# Fitting a minibinder to the MRH domain of Atg27

This site posed a problem of mixed chemistry. Its strands and loops offered aliphatic side chains, prolines and a tryptophan, interspersed with threonines and a few charges, so a binder had to cover nonpolar surface without stranding polar groups. The target was the MRH domain of autophagy-related protein 27 (Atg27) from Saccharomyces cerevisiae, and the binder was a helical protein of 73 residues.

Target sequence: LSCEKHDVLKKYQVGKFSSLTSTERDTPPSTTIEKWWINVCEEHTVEPPEDCKKNDMLCGLTDVILPGKDAITTQIIDFDKNIGFNVEETESALTLTLKGATWGANSFDAKLEFQCNDNMKQDELTSHTWADKSIQLTLKGPSGCLK

Starting binder: MKKKKKRERQSFREIVYAIIDYLREHVGISDEEFEEKKEEVEKLKDEQGLYDLYQKLQKIAQKKAFPPLSSQQ

Predicted starting complex, target first:
């Protein structure tokens, strides 16, 4: 996907954005780690995790760790750029809506919200929220700002 | 790097058994429920079924745990 050929995305700084972030939850008897690889356009500076695909716009991995054991990936939800996405603009954010990820019998949707903040050197994940089978990731930084 | 085979089905069964043990030891499910859940794990032949059971059991475990942080939103 070339963001320079997209009528909306070409106006924003999101073209070089690539990120791998993780969050940890206490889920006794284990610990759960959710990892998010985000790569909006063709160019990326962060390589995808092995379980993610290079064509993903968003790939979510859920790892579960029992004490004294190696992590086990229990869920992979990947959103392929080629299946498509919708873009919405607001005064303060650029939002991408993704569909088409599946894991087993479940289908998933995602929203990537890039809140503009030109004072930051890079985007930072500020929240992630599950509502049923929908995940919303909110990032703050330059990517959501106009060029 | 060829060490990425730790996601085998047998390992995921271990996680599911561990949460069943946790429910018996710390949450207090009955002996009947314990044996029923163990039998359910043995009957499952696919990763989706094991994942669905894990999610169900994890929700039960979290509902019974008293949250120390009551702050919301």
């Amino acid at each position: 996907l070339s963001c320079e050929k997209h009528d909306v995305l070409k106006k924003y700084q999101v073209g070089k954005f690539s990120s791998l972030t993780s969050t940890e939850r206490d889920t006794p008897p284990s610990t759960t780690i959710e990892k998010w690889w985000i790569n909006v356009c063709e160019e990326h500076t962060v390589e995808p995790p092995e379980d993610c695909k290079k064509n993903d716009m968003l790939c979510g991995l859920t790892d579960v760790i029992l004490p004294g054991k190696d992590a086990i990936t229990t869920q992979i939800i990947d959103f392929d750029k080629n299946i498509g996405f919708n873009v919405e603009e607001t005064e303060s954010a650029l939002t991408l809506t993704l569909k088409g990820a599946t894991w087993g019998a479940n289908s998933f949707d995602a929203k990537l919200e890039f809140q503009c903040n030109d004072n930051m050197k890079q985007d930072e994940l500020t929240s992630h929220t599950w509502a049923d089978k929908s995940i919303q990731l909110t990032l703050k930084g330059p990517s959501g700002c106009l060029k | 790097m060829k060490k990425k085979k730790k996601r085998e089905r047998q390992s995921f069964r271990e996680i599911v058994y561990a949460i069943i043990d946790y429910l018996r030891e710390h949450v207090g499910i009955s002996d009947e429920e314990f044996e029923e859940k163990k039998e359910e794990v043995e009957k499952l032949k696919d990763e989706q079924g094991l994942y669905d059971l894990y999610q169900k059991l994890q929700k039960i475990a979290q509902k019974k745990a008293f949250p120390p942080l009551s702050s919301q939103q």

All structures and outcomes here were computed by structure prediction, and none was measured at the bench. Each variant was built from, and compared with, the reference, meaning the best design up to that point.

At the start, the binder's helix 1 lay across target P28, P29, V64, L66, I72 and T74, with salt bridges to target D51 and K69. Helix 3 reached from target T27 to W103 and G104.

## 1. R7S, Y22N and Q62N

In silico, R7S, Y22N and Q62N lowered affinity for the target. Binder R7 had formed the salt bridge to target D51, Y22 had rested on target P28 and P29, and Q62 had grazed target R25 and T27. The variant could not be placed reliably. Losing a charge pair and a ring against proline could each have hurt, and the starting design was retained.

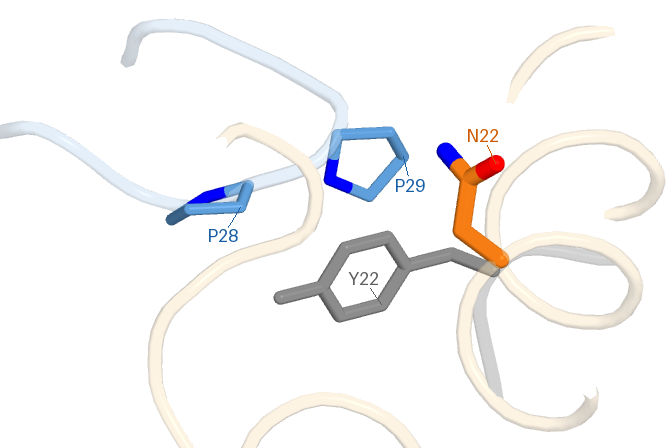
Y22N overlaid on the earlier design's pose, with the old side chain gray, the new one orange, and target P28 and P29 blue. Each close-up shows one of several predicted models, with close polar atoms joined by dashes; the text goes by what most predictions agree on, which may be fewer bonds.

## 2. S11A and F12M

The binder with S11A and F12M was predicted to bind far more avidly than the reference, and replaced it. Both changes lay in helix 1. S11 had sat against target I72, whereas A11 only brushed target I72, T73 and T74; M12 kept the contact of F12 with target T74.

The binder moved, letting its K4 and E8 hydrogen-bond to the backbone of target I76 while giving up contacts with target K69, L66 and P28. A small nonpolar residue beside a flexible one may have let the helix settle against the strand, though neither change was tested alone.

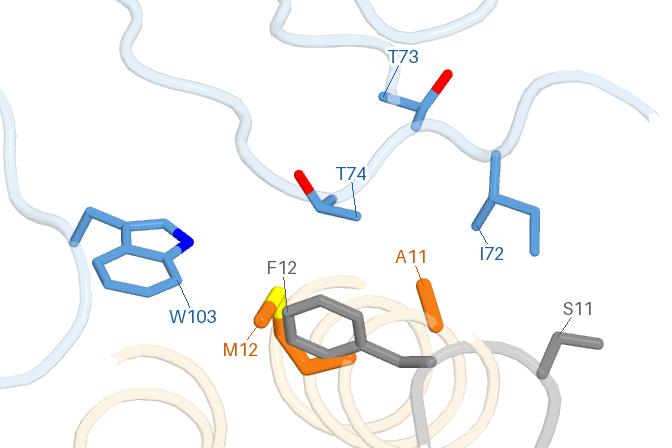
S11A and F12M beside target I72, T73, T74 and W103.

## 3. K4R, R7P and A18I

With K4R, R7P and A18I, predicted binding fell steeply. Binder K4 had bonded to the backbone of target I76, R7 had paired with target D51, and A18 had skimmed target L66 and K69. No dependable pose emerged. Proline removed a charge and tends to disrupt helices, making it a plausible culprit, but the three effects were inseparable.

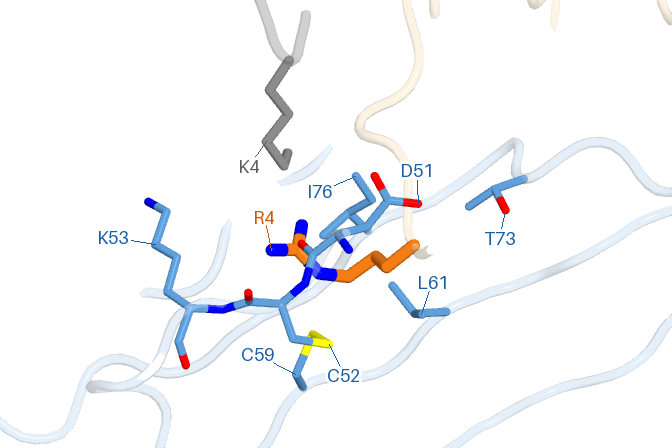
K4R overlaid on the earlier design's pose, near target D51, C52, K53, C59, L61, T73 and I76.

## 4. I15M

I15M made the binder no better or worse in the prediction, and was not kept. In helix 1, I15 had touched target V64, L66 and I72, while M15 touched target V64 and T74. Binder M12 reached target W103 and D21 paired with target K69, but E8 lost its hydrogen bonds to target I76 and W103. The flexible methionine apparently fitted, with gains and losses cancelling.

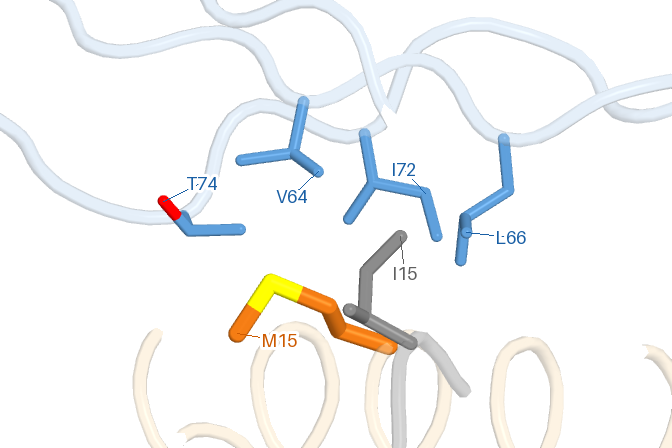
I15M among target V64, L66, I72 and T74.

## 5. A61L

With A61L in place, modelled binding was much weaker than for the reference. A61, in helix 3, had nestled against target P29, but leucine merely grazed target P28. The binder was displaced, losing the bond from K4 to target I76 and the bridge from R7 to target D51. There was probably too little room for leucine beside the proline loop.

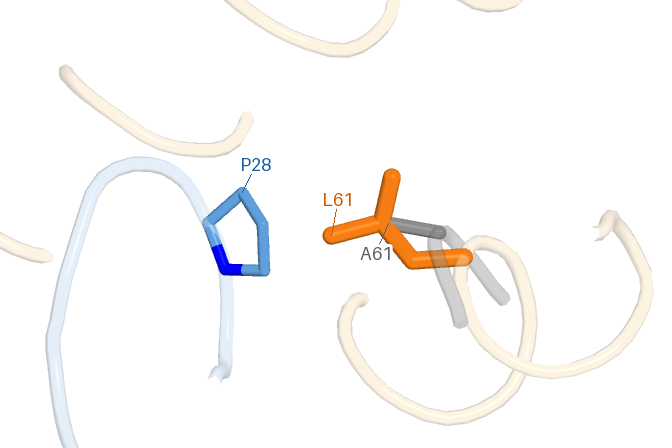
A61L near target P28, with the old binder overlaid on the new pose.

## 6. A11Y and A18G

For A11Y and A18G, computed binding worsened sharply. Binder A11 had lightly touched target I72, T73 and T74, and A18 target L66 and K69. The variant had no trustworthy placement. Tyrosine may have crowded the strand, and glycine may have loosened helix 1.

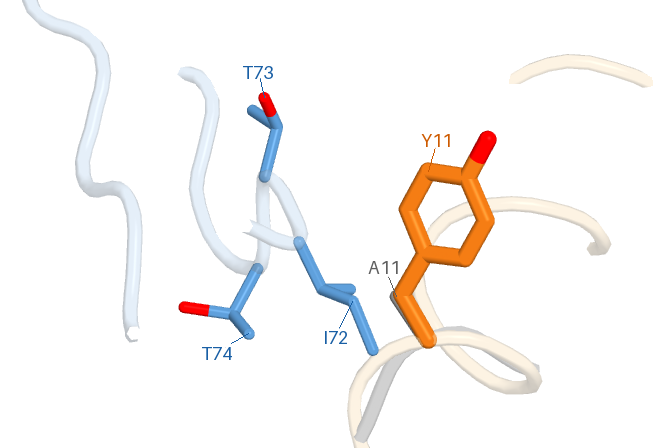
A11Y overlaid on the earlier design's pose, beside target I72, T73 and T74.

## 7. I15Y

In silico, I15Y greatly lowered affinity. Binder I15 had fitted among target V64, L66 and I72, and with tyrosine the complex could not be modelled with confidence. Since methionine had been tolerated, this aliphatic patch seemed unable to take a large, rigid ring with a polar tip.

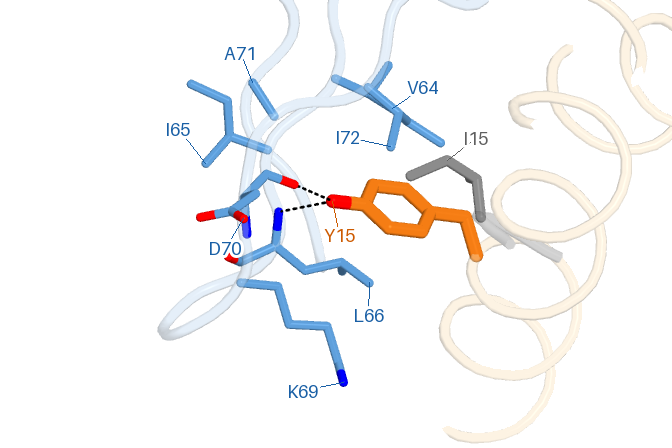
I15Y near target V64, I65, L66, K69, D70, A71 and I72.

## 8. K4W, Y54S and Q58N

The binder with K4W, Y54S and Q58N was expected to bind less avidly than the reference. Binder W4 leaned on target W103 instead of bonding to target I76. In helix 3, S54 lost the hydrogen bond of Y54 to target S30, and N58 bonded to the backbone of target T27 rather than P28. The binder shifted, and E8 also let go of target I76. The new tryptophan contact apparently did not repay these losses.

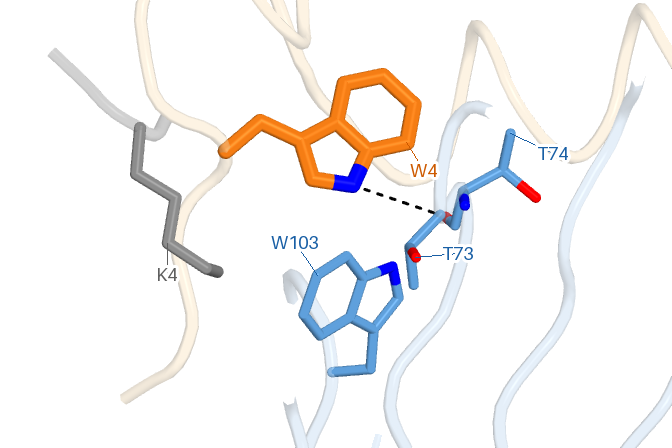
K4W near target T73, T74 and W103, with the old binder overlaid on the new pose.

## 9. E47S and Y54F

With E47S and Y54F, both in helix 3, predicted binding went down. E47 had lain against target W103 and G104, which serine did not reliably reach. F54, lacking the hydroxyl that had bonded to target S30, met target V64. The binder moved and lost its holds on target I76 and D51. Either change could have been responsible.

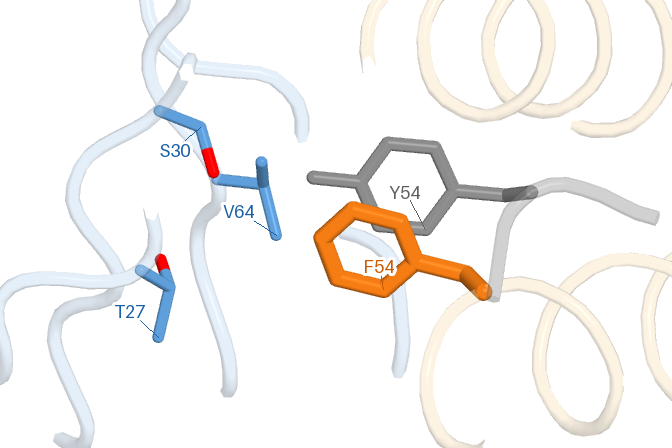
Y54F near target T27, S30 and V64.

## 10. I15V

I15V made the binder bind better in the prediction and was carried into the reference. V15 touched target V64 and T74 in place of the V64, L66 and I72 patch, while binder M12 gained target W103 and A18 gained target L66. Methionine had reached the same two residues without benefit, so valine's advantage may have been its compactness, which could let helix 1 sit closer.

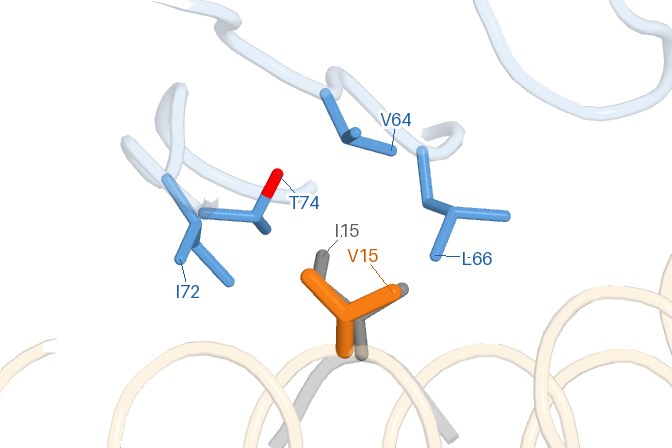
I15V among target V64, L66, I72 and T74.

## 11. Q48A

With Q48A in place, modelled binding was far weaker. Q48, in helix 3, had hydrogen-bonded to target N106; alanine could not, and only skimmed target W103 and G104. Binder E8 and M12 also lost contact with target W103, and K4 its bond to the backbone of target T102. The amide thus seemed to steady this whole end of the interface.

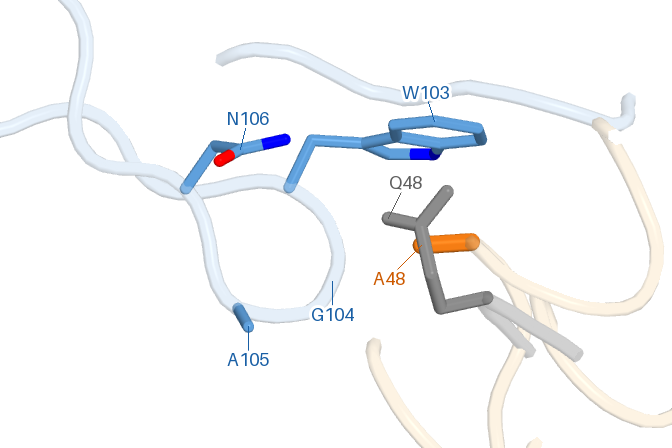
Q48A near target W103, G104, A105 and N106.

## 12. E8L and E14D

For E8L and E14D, both in helix 1, computed binding worsened greatly. L8 touched target I76 and W103 but could not make the backbone hydrogen bond to I76, and binder K4 lost its bonds to target I76 and T102. D14 grazed target I72 just as E14 had. The contacts pointed to position 8, although aspartate's lower helix propensity could have contributed.

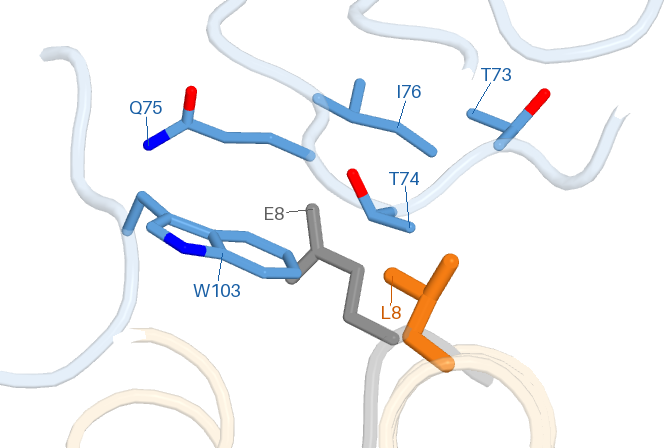
E8L near target T73, T74, Q75, I76 and W103.

## 13. K6R, K38R and Y54F

In silico, K6R, K38R and Y54F raised affinity, and this variant became the reference. Binder positions 6 and 38, in helices 1 and 2, had no lasting target contact before or after. F54 traded the hydrogen bond to target S30 for nonpolar contact with target L66, and binder Q58 took over S30.

That exchange plausibly suited both target residues, but the arginines could not be ruled out. Y54F had fared differently in variant 9, where it came with E47S and without V15.

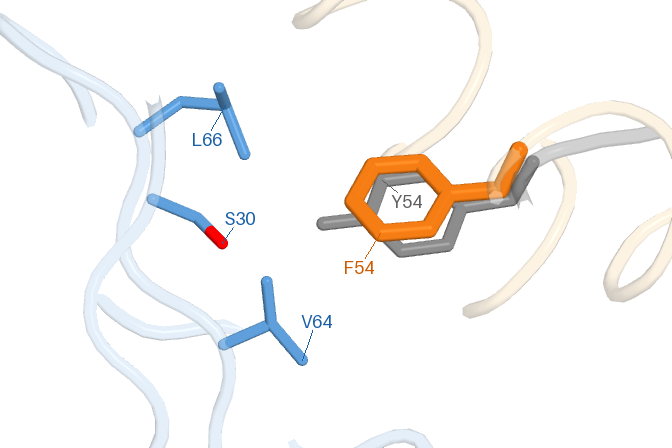
Y54F near target S30, V64 and L66.

## 14. I19V

The binder with I19V was predicted to bind less avidly than the reference. In helix 1, I19 had spanned target P29 and L66, whereas valine reached only P29. The binder repositioned, and K4 lost its bonds to target I76 and T102. Isoleucine's extra carbon appeared necessary to bridge the two loops.

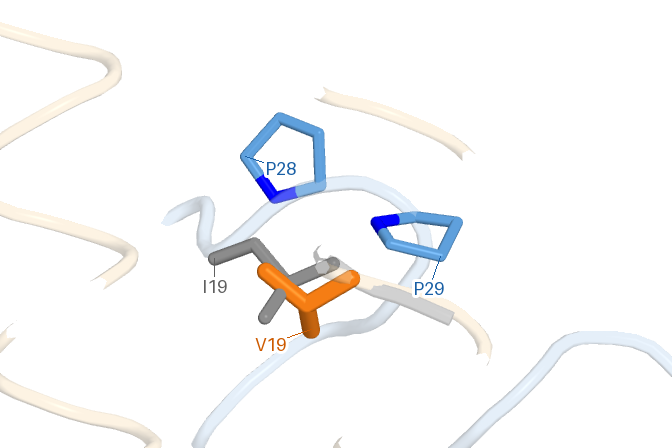
I19V near target P28 and P29, with the old binder overlaid on the new pose.

## 15. E8Q and R24H

With E8Q and R24H, predicted binding dropped heavily. Binder Q8 hydrogen-bonded to target W103 rather than the I76 backbone, and K4 again lost its backbone bonds. Position 24, also in helix 1, stayed clear of the target. The carboxylate of E8 may have helped position K4, one turn away, though an effect of R24H remained possible.

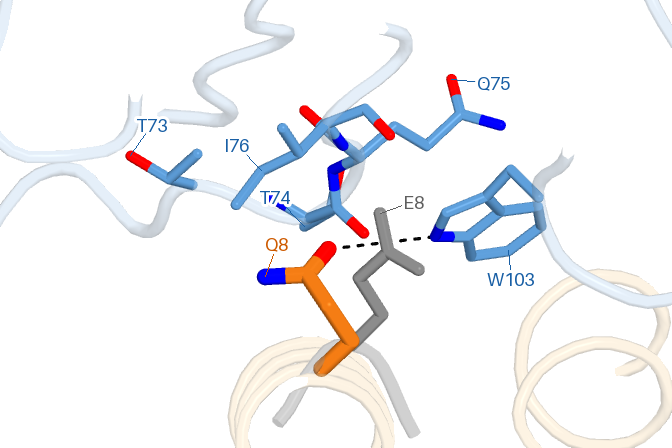
E8Q near target T73, T74, Q75, I76 and W103.

## 16. K3P, E8Q and Q48A

K3P, E8Q and Q48A made the binder bind much worse in the prediction. Binder position 3 had no stable contact either way. Q8 left target I76 and W103 to brush I72 and T73, and A48 rested on target W103 without the bond to N106. The binder slid and K4 came away from target I76 and T102. Q48A alone had already been very costly, so the other changes' shares were unclear.

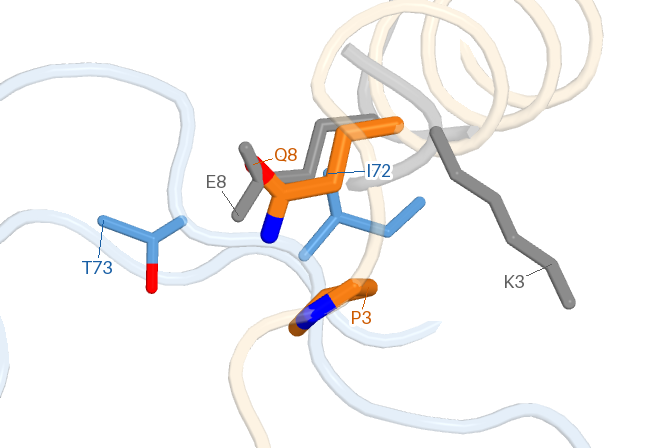
E8Q and K3P with target I72 and T73, the old binder overlaid on the new pose.

## 17. Y51R

With Y51R in place, modelled binding was weaker. Y51, in helix 3, had lain against target W103; arginine instead hydrogen-bonded to the backbone of target T74. Binder K4 gained a salt bridge to target D78, but E8 and M12 lost contact with W103. The new polar links apparently could not replace the cluster around the tryptophan.

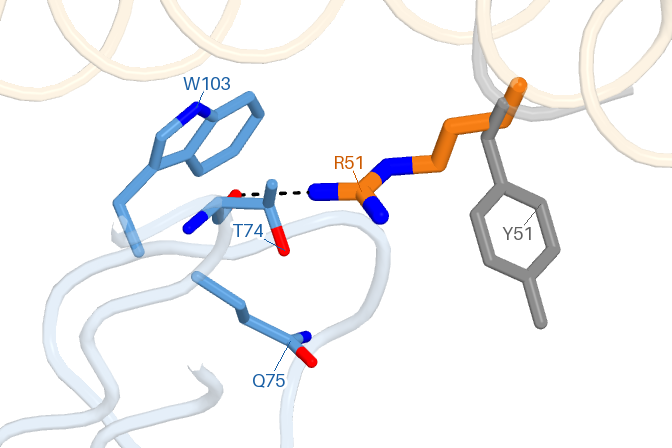
Y51R near target T74, Q75 and W103.

## 18. Q48A and Q55E

For Q48A and Q55E, both in helix 3, computed binding worsened markedly. A48 again touched target W103 and lacked the bond to N106. E55 formed a salt bridge with target R25, where Q55 had made no regular contact. The binder shifted and K4 lost target I76 and T102, so the added charge pair did not rescue Q48A.

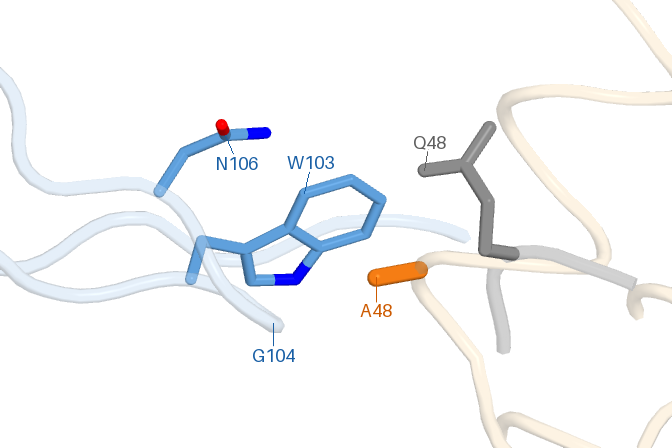
Q48A near target W103, G104 and N106.

## What the target asked of a binder

The best design was variant 13, carrying K6R, S11A, F12M, I15V, K38R and Y54F. Its interface was modelled with confidence, and its predicted binding was far better than at the start.

Final binder: MKKKKRRERQAMREVVYAIIDYLREHVGISDEEFEEKREEVEKLKDEQGLYDLFQKLQKIAQKKAFPPLSSQQ

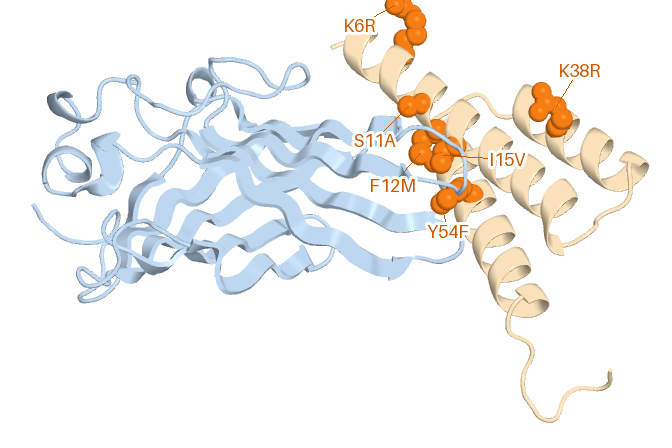
The final complex, with the target pale blue, the binder pale orange and side chains that differ from the start as orange spheres.

The predictions favored compact or flexible nonpolar side chains in the middle of helix 1: A11, M12 and V15 over target T74 and V64. Smaller was not always better, since binder I19 served better than valine between target P29 and L66. In helix 3, they favored a small A61 against target P29 and, less certainly, F54 against target L66 with Q58 bonding to target S30.

At the other end, they favored a ring at binder position 51 against target W103 and the amide of Q48 on target N106. Binder K4 and E8 held the backbone of target I76, and R7 paired with target D51; these contacts often vanished in poorer variants, although none of the three residues was changed alone.

The predictions argued against a bulky ring at binder position 15, leucine at 61, alanine at 48 and, on evidence from combined changes, removing the acid at 8. They also argued against accepting new salt bridges at the expense of the contacts around target I76 and W103.